# A nanobody against the helix and loops of an Abi-like protein

A valine with both its side chain and its backbone available to a partner sits in a surface loop of our target, the Abi-like protein from Micromonospora. All structures and outcomes here are model predictions, and none has been checked by experiment.

Target sequence: MDEDEARRMIALLSPERMAPYLNRCAGNSVAAIRLYYWNIDVTRALQAHLPFFEPILRNSMAAQLATLTGRVDWWHAGALPLRKPEAARLDRALQACGPRQPSLRVGDVLTELSLGFWAALLGREYEMTLWRPALRHAFPEYRGARGPLHRDLHHLNRLRNRMAHHEPIHHRHLAADNEKIFLIMGYVSSFAATSVRANDRVPEELARKPKL

Starting nanobody: EVQLQASGGGLVQAGGSLRLSCAASGRTDGLYITAWFRQAPGKEREFVTAIFLVNGSASYTDSVKGRFTISRDNAKNTVYLEMNSLKPEDTAVYYCATVRGGEAGPITSEEFYQYWGQGTQVTVSS

In silico complex, binder last:
């Protein structure tokens, strides 16, 4: 791609969208476009883990909530002492599923609950009510405290949100982000972490990051 | 079309131990929870324990906590119930039952489970 082609593409994407890349590349249009394409490629590689990471995590945590409450529909009225923000997110998920018939499916409700919801259930407010009696058992390979795990999941949720909104991630410590995904997946299941890592393309994309 | 085979029952003296097995065959993909129920003579069938097949999480009725342990071997499609410190009150026909994922409901309810095995008799003498 020559400089004229790069300038034409930047105009089409808008200067505002390209500003993070242009700033990183000291205004070099060709370098900025190369970095933009690389950001897409590394985002795709990281996103490939999420269809494993998110269901594995939420299914493990949901099973512990079901055990705690004695119901597979653990959200049943009064079953969990959810605080207002989490109760509101659950309410929204239930309303999103509400017109479905003939019956409400557990999997549909779980799918409507984002990574942010599951991370929030590891918050300090739930140490005694959810973590100690149930949710720590969702992570059978984890021997640590609730706090560090909560912070790590919160961090990964922010990454997931940036990727979902097509925001730049090239500035992040992406090797560390990638290793954290596998670390937490391994807390749930070492088999799952090993299996998904076998097709991890993130190191390959990191090795080809454009030099500035 | 899931068939469950319950086995391992027998006669044992109070304080003794037994291990029950529930082997699943047929279309076992998507099985989610396996439970044990029991029915004593003249009584209604009651929930004993359940296990989530994905991660081994278990729930127990109060009267068996600390004495009974449920486990699974997913490679063999088999769930086990280790019964220790048996009491005459544990005398019953024991049934295993299972359900596919996706259904809402209480884990302790008979109606929640789709497939049932034949019972195995456990008799605990005093």
């Amino acid at each position: 791609m020559d400089e004229d082609e790069a300038r034409r593409m930047i105009a089409l994407l808008s200067p505002e969208r390209m500003a993070p890349y242009l700033n990183r590349c000291a205004g070099n249009s060709v370098a900025a476009i190369r970095l933009y394409y690389w950001n897409i490629d590394v985002t795709r590689a990281l996103q490939a883990h999420l269809p494993f990471f998110e269901p594995i995590l939420r299914n493990s945590m949901a099973a512990q909530l079901a055990t705690l409450t004695g119901r597979v529909d653990w959200w049943h009225a009064g079953a969990l002492p959810l605080r207002k923000p989490e109760a509101a997110r659950l309410d929204r998920a239930l309303q999103a599923c509400g017109p479905r018939q003939p019956s409400l499916r557990v999997g549909d409700v779980l799918t409507e609950l984002s990574l942010g919801f599951w991370a929030a259930l590891l918050g300090r407010e739930y140490e005694m009510t959810l973590w100690r009696p149930a949710l720590r058992h969702a992570f059978p390979e984890y021997r640590g405290a609730r706090g560090p795990l909560h912070r790590d999941l919160h961090h990964l949720n922010r990454l997931r949100n940036r990727m979902a909104h097509h925001e730049p991630i090239h500035h992040r410590h992406l090797a560390a982000d990638n290793e954290k995904i596998f670390l937490i997946m391994g807390y749930v299941s070492s088999f799952a972490a090993t299996s998904v890592r076998a097709n991890d393309r993130v190191p390959e994309e990191l090795a080809r990051k454009p030099k500035l | 079309e899931v068939q469950l085979q319950a086995s391992g029952g027998g006669l044992v003296q109070a304080g003794g131990s037994l291990r029950l097995s529930c082997a699943a065959s047929g279309r076992t993909d998507g099985l989610y929870i396996t439970a044990w129920f029991r029915q004593a003579p003249g009584k209604e069938r009651e929930f004993v324990t359940a296990i989530f097949l994905v991660n081994g999480s278990a729930s127990y009725t109060d009267s068996v906590k600390g004495r009974f342990t449920i486990s699974r071997d997913n490679a063999k499609n088999t769930v086990y119930l280790e019964m220790n410190s048996l009491k005459p009150e544990d005398t019953a026909v024991y049934y295993c039952a299972t359900v596919r994922g996706g259904e809402a409901g209480p884990i302790t309810s008979e109606e929640f489970y789709q497939y049932w095995g034949q019972g195995t008799q456990v008799t605990v003498s005093s």

Numbering runs sequentially along each chain, without an antibody scheme. That valine, target Val72, meets binder Tyr32 and Phe112. The binder's CDR2 loop faces the target helix around Ala63, while CDR3 forms backbone hydrogen bonds with target Gly70, Val72 and Val106. Each variant makes swaps in the incumbent, the best binder so far, and is compared with it.

## CDR1, CDR2 and the target helix

We begin with p.Ser57Gln, at a CDR2 serine that hydrogen-bonds to target Gln64. Predicted binding is about the same, so serine stays. Glutamine bonds to target Ser60, Gln64 and the His137 backbone, while binder Tyr32 loses its packing. Extra hydrogen bonds need not bring a net gain.

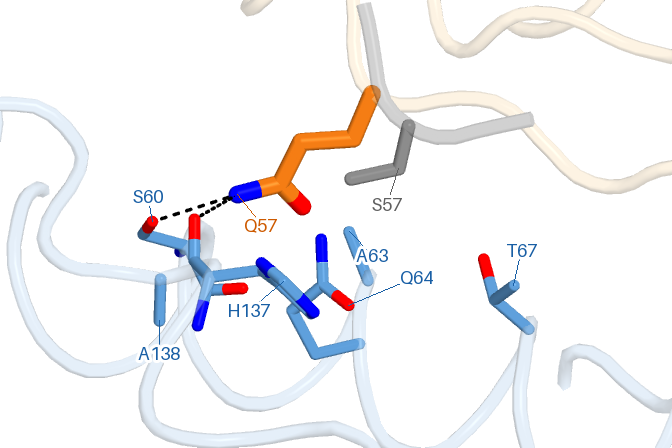
The p.Ser57Gln swap, with the old side chain gray, the new one orange and target residues, including Ser60, Gln64 and His137, blue. Each close-up shows one of several predicted models, with close polar atoms joined by dashes; only those that persist from model to model count as bonds in the text.

In CDR1, p.Tyr32Leu replaces the ring resting on target Val72. The variant scores level with the incumbent and is not kept. Leucine hardly reaches the valine, suggesting that this contact contributes little.

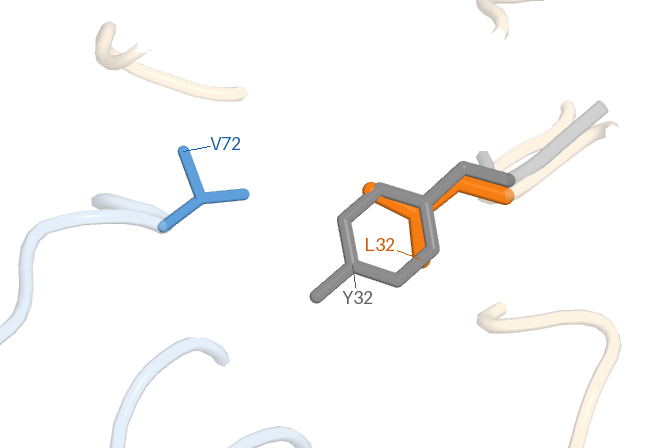
The p.Tyr32Leu swap beside target Val72.

Next, p.Phe52Trp enlarges a ring lying against target Ala63 and Ala66, while p.Asn55Gly removes a side chain grazing Ser60, Ala63 and Gln64. Computed binding goes down sharply. No reliable bound arrangement emerges; tryptophan may crowd the helix, or glycine may loosen CDR2.

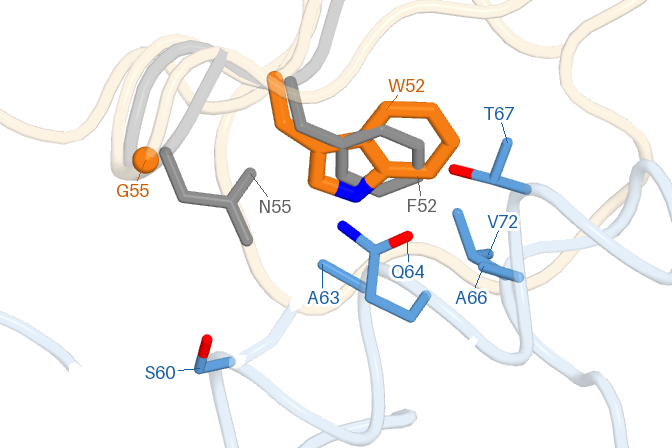
The p.Phe52Trp and p.Asn55Gly swaps near target Ser60, Ala63 and Ala66.

## CDR3 along the target loops

The pair p.Ala104Pro and p.Ile107Leu alters an alanine touching target Asp73 and an isoleucine that meets Gly70 through packing and a backbone hydrogen bond. This variant comes out ahead in the prediction and becomes the incumbent. Those contacts persist, Leu107 also reaches target Val72, and binder Ser59 settles against target Thr67. Proline may stiffen the loop and leucine may fit better, but their effects cannot be separated.

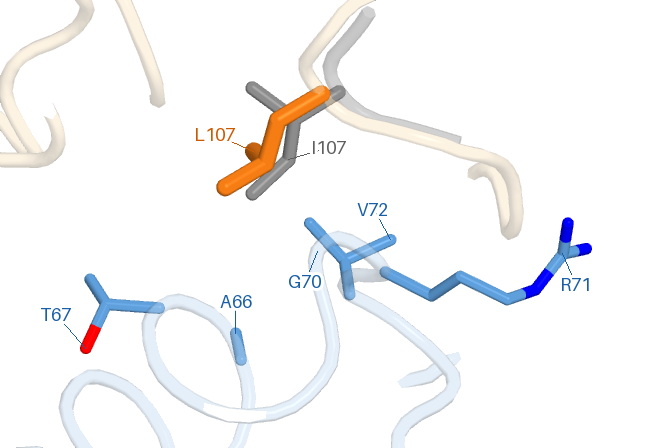
The p.Ile107Leu swap with target Ala66, Gly70 and Val72.

Binder Gly102 bonds to the backbone of target Val106, and binder Pro106 leans on target Arg71. With p.Gly102Trp and p.Pro106Gln, predicted binding is far weaker. The nanobody cannot be placed with confidence, perhaps because of tryptophan's bulk or the loss of proline's rigidity.

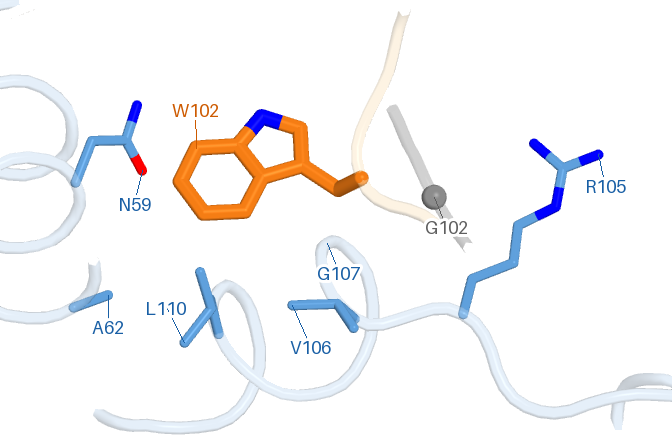
The p.Gly102Trp swap near target Arg105, Val106 and Gly107.

Now p.Glu103Val changes a residue skimming target Val72, Arg105 and Val106, and p.Gly105Ile changes one whose backbone bonds to Val72 and Asp73. The variant scores far below the incumbent and lacks a dependable pose. Plausibly, such a close backbone approach leaves no room for a side chain at binder position 105.

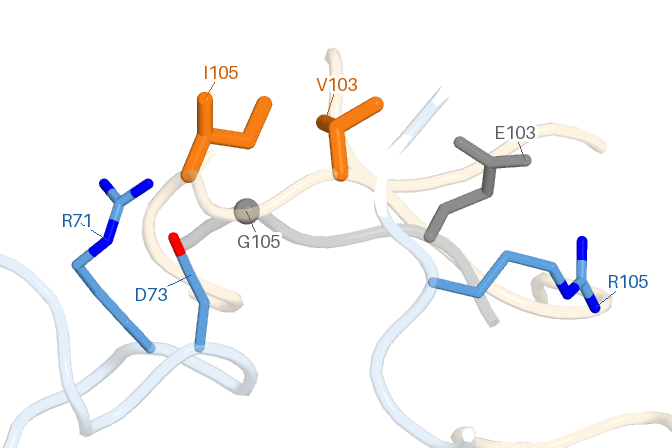
The p.Gly105Ile and p.Glu103Val swaps, laid onto the earlier design's pose, near target Arg71, Asp73 and Arg105.

## Between the helix and the loops

Binder Phe52 now covers target Ala63, Ala66, Thr67 and Val72, and Gly102 retains its backbone bond to target Val106. Combining p.Phe52His with p.Gly102Asp is predicted to impair binding. Aspartate adds a salt bridge to target Arg105 and a hydrogen bond to the Gly107 backbone, but histidine holds only Ala63. The lost nonpolar packing probably outweighs the gains.

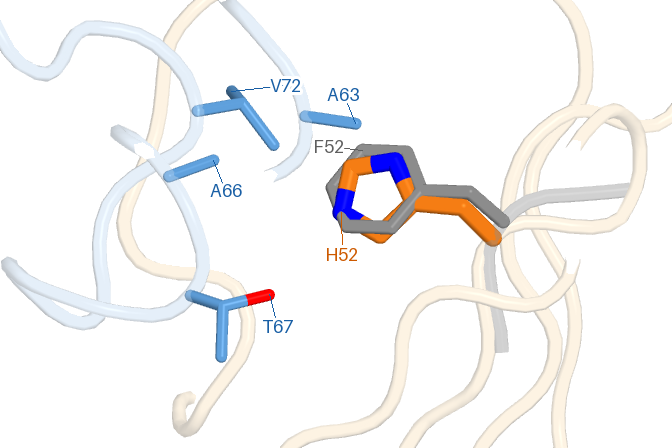
The p.Phe52His swap facing target Ala63, Ala66, Thr67 and Val72.

Together, p.Glu103Pro and p.Pro104Ala shift a proline from a position against target Asp73 to one that only brushes Val72, Arg105 and Val106. Computed binding goes down. Both new residues make only faint contact, binder Gly105 loses its bond to Asp73, and Phe52 leaves target Thr67. The proline's placement may help set the loop's shape.

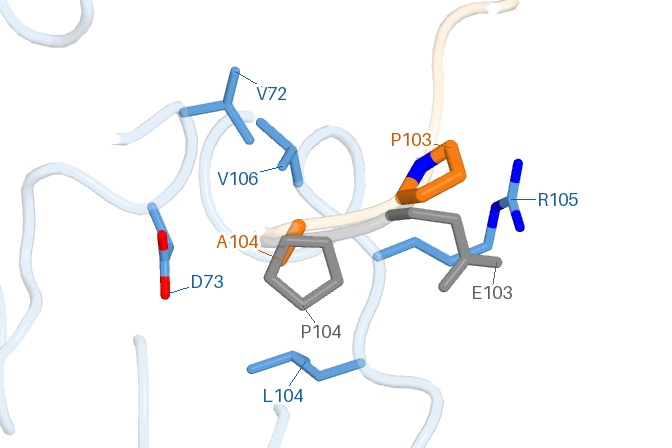
The p.Pro104Ala and p.Glu103Pro swaps near target Val72, Asp73 and Arg105.

The swap p.Ser59Arg replaces a serine against target Thr67, and p.Leu107Asp replaces the leucine on Gly70 and Val72. The pair comes out far behind in the prediction, with no trustworthy complex. Burying a charge on a nonpolar patch is a likely cost, though the long arginine could also interfere.

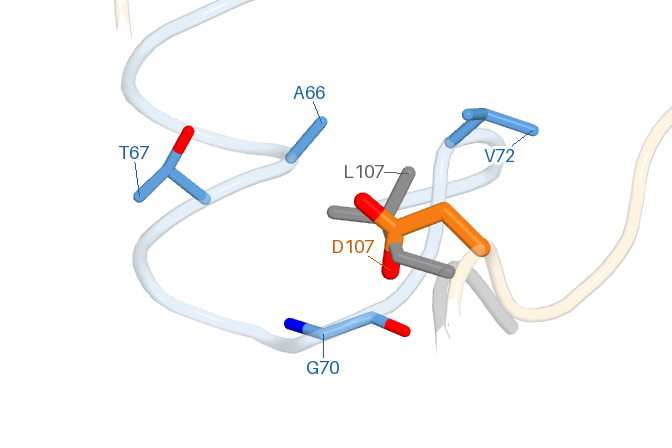
The p.Leu107Asp swap among target Ala66, Gly70 and Val72.

Binder Val54 has no steady target contact, while Gly102 pairs with the backbone of target Val106. With p.Val54Phe and p.Gly102Asp, predicted binding is much stronger, and both swaps carry forward. Phe54 lies on target Asn59, Ser60 and Ala63. Asp102 keeps the backbone pairing, packs against Arg105 and Val106, and again makes its salt bridge and Gly107 bond. Added helix coverage and complementary charge may both help, this time with Phe52 intact, but neither swap is tested alone.

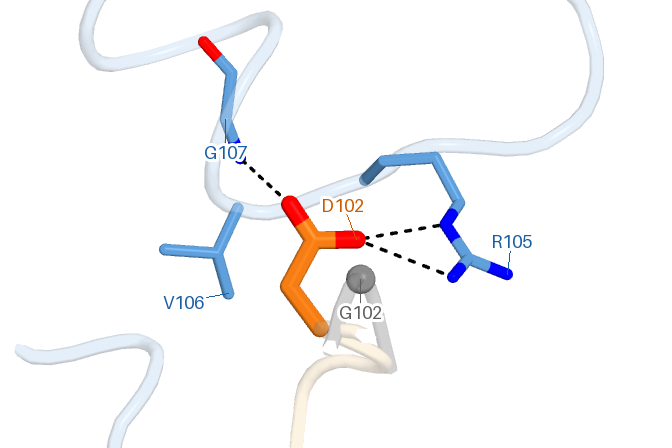
The p.Gly102Asp swap with target Arg105, Val106 and Gly107.

## The rim of the site

Alone, p.Gly101Trp puts a large ring where glycine scarcely meets target Arg105. Computed binding is essentially unchanged, and the incumbent stands. Tryptophan merely grazes target Asn59, and contacts gained and lost elsewhere appear to cancel.

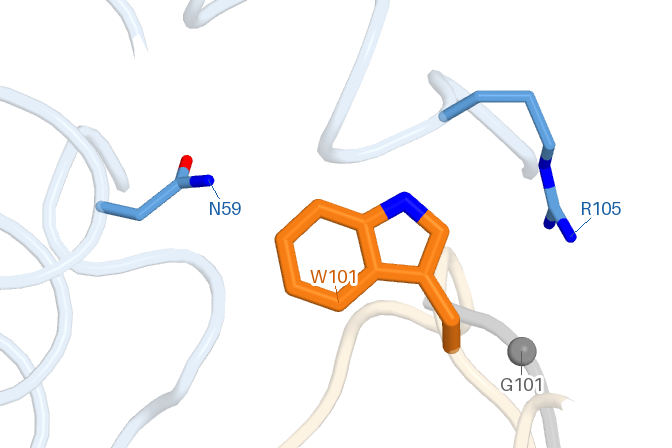
The p.Gly101Trp swap near target Asn59 and Arg105.

In CDR2, p.Asn55Leu replaces an asparagine lightly touching target Ser60 and Ala63. The variant scores far below the incumbent. Leucine packs against target Asn59, while binder Phe54 loses Ala63. These small shifts hardly explain so large a drop; asparagine may support the loop's conformation.

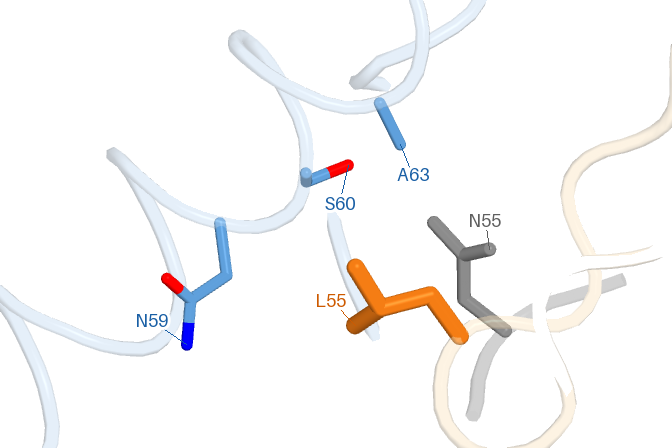
The p.Asn55Leu swap beside target Asn59, Ser60 and Ala63.

## The central patch and its neighbours

With p.Phe52Tyr, the ring spanning the target helix and Val72 gains a hydroxyl, while p.Gly105Trp replaces the glycine bonded to Val72 and Asp73. Predicted binding is much weaker. No convincing pose results, consistent with crowding at binder position 105, although burying the hydroxyl could also be costly.

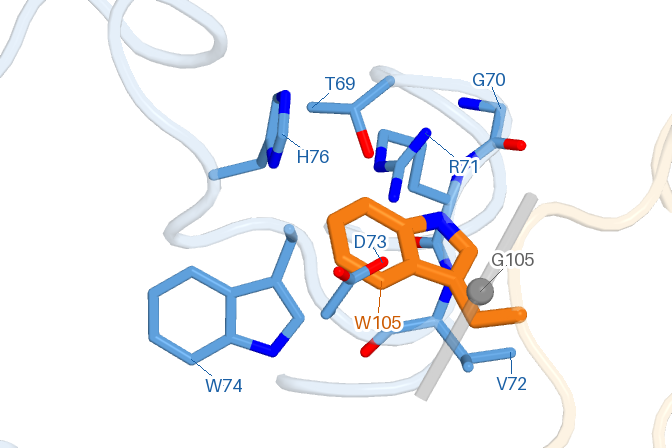
The p.Gly105Trp swap, laid onto the earlier design's pose, near target Arg71, Val72 and Asp73.

The swap p.Asp102Lys reverses the charge paired with target Arg105, and p.Gly105Tyr alters the same glycine on Val72 and Asp73. Computed binding falls steeply, leaving the complex uncertain. Repulsion from the arginine and a clash at the target loop are both plausible.

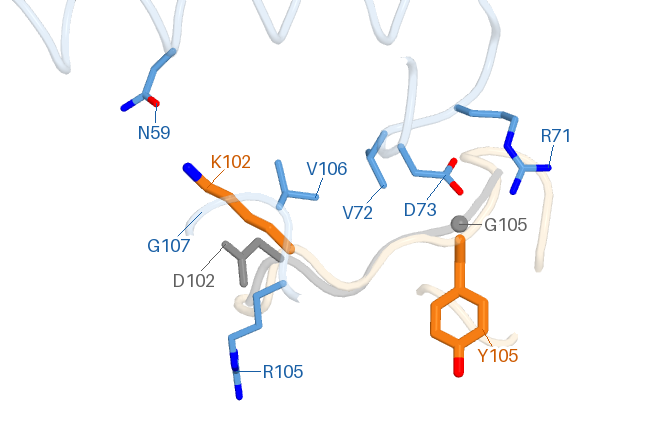
The p.Asp102Lys and p.Gly105Tyr swaps near target Val72, Asp73 and Arg105.

Binder Ala58 just reaches target Thr67, and Pro104 rests on target Asp73 and Leu104. Introducing p.Ala58Tyr and p.Pro104Tyr is predicted to impair binding severely. Without a reliable pose, we can only suspect excess bulk or a less constrained CDR3.

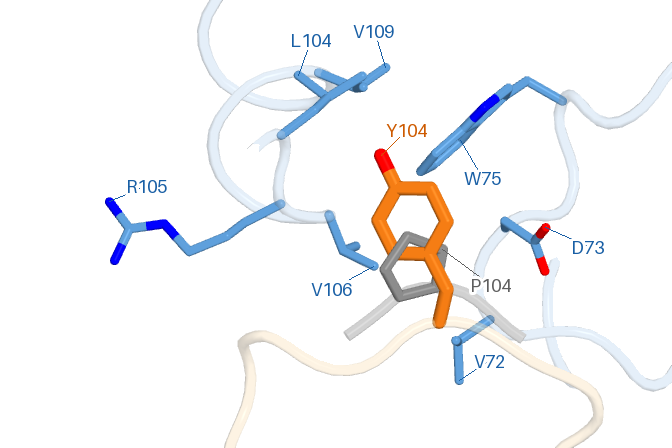
The p.Pro104Tyr swap among target Asp73, Trp75 and Leu104.

The swap p.Ser57Ala removes the hydroxyl that bonds to target Gln64. This variant scores above the incumbent and replaces it. Alanine only brushes target Ala63, Gln64 and Thr67, so new contacts do not explain the gain. For serine and glutamine alike, hydrogen bonding here may not repay the cost of shedding water.

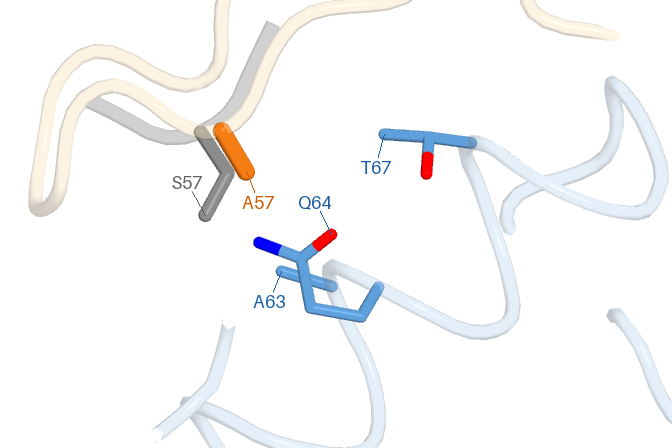
The p.Ser57Ala swap facing target Ala63, Gln64 and Thr67.

The pair p.Phe52Val and p.Leu107Glu changes the ring on target Ala63, Ala66, Thr67 and Val72 and the leucine on Ala66, Gly70 and Val72. It comes out far behind in the prediction, with no credible placement. Shrinking one side chain and charging the other probably undoes their shared hydrophobic patch.

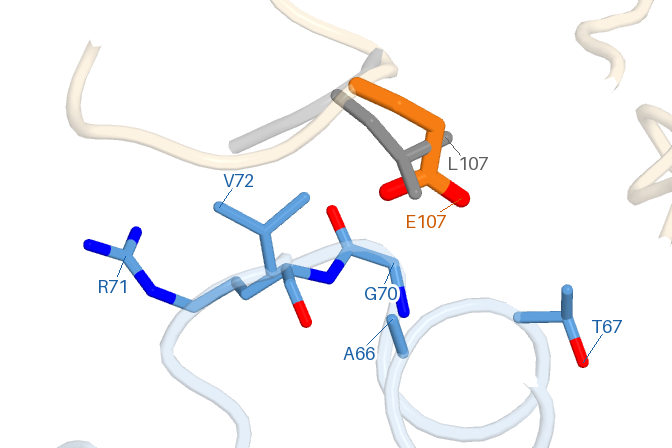
The p.Leu107Glu swap, laid onto the earlier design's pose, near target Ala66, Gly70 and Val72.

## The whole interface

The best design carries p.Val54Phe, p.Ser57Ala, p.Gly102Asp, p.Ala104Pro and p.Ile107Leu. Its predicted binding is far stronger than the starting nanobody's, and its interface is confidently modelled.

Final nanobody: EVQLQASGGGLVQAGGSLRLSCAASGRTDGLYITAWFRQAPGKEREFVTAIFLFNGAASYTDSVKGRFTISRDNAKNTVYLEMNSLKPEDTAVYYCATVRGDEPGPLTSEEFYQYWGQGTQVTVSS

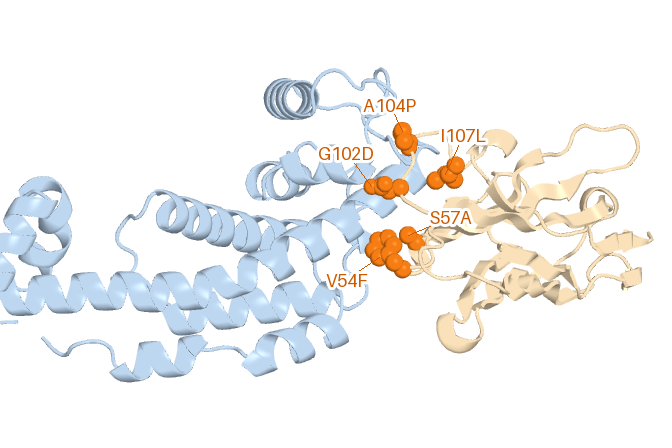
The final complex, with the target pale blue, the binder pale orange and side chains that differ from the start as orange spheres.

The predictions favor hydrophobic cover over the target helix and Val72, supplied by binder Phe52, Phe54, Leu107 and Phe112. Beside target Arg105 they favor acidic side chains: binder Asp102 and the unchanged Glu103 both form salt bridges with it in the final model. They also favor proline at binder position 104, glycine at 105 for close backbone pairing, asparagine at 55 and a small alanine at 57.

The changes to avoid are leucine at binder position 55, bulk at 105, negative charge at 107, lysine or tryptophan at 102, and replacement of Phe52 or Pro104. Only the first is isolated by a single swap; the other cautions are inferred from pairs.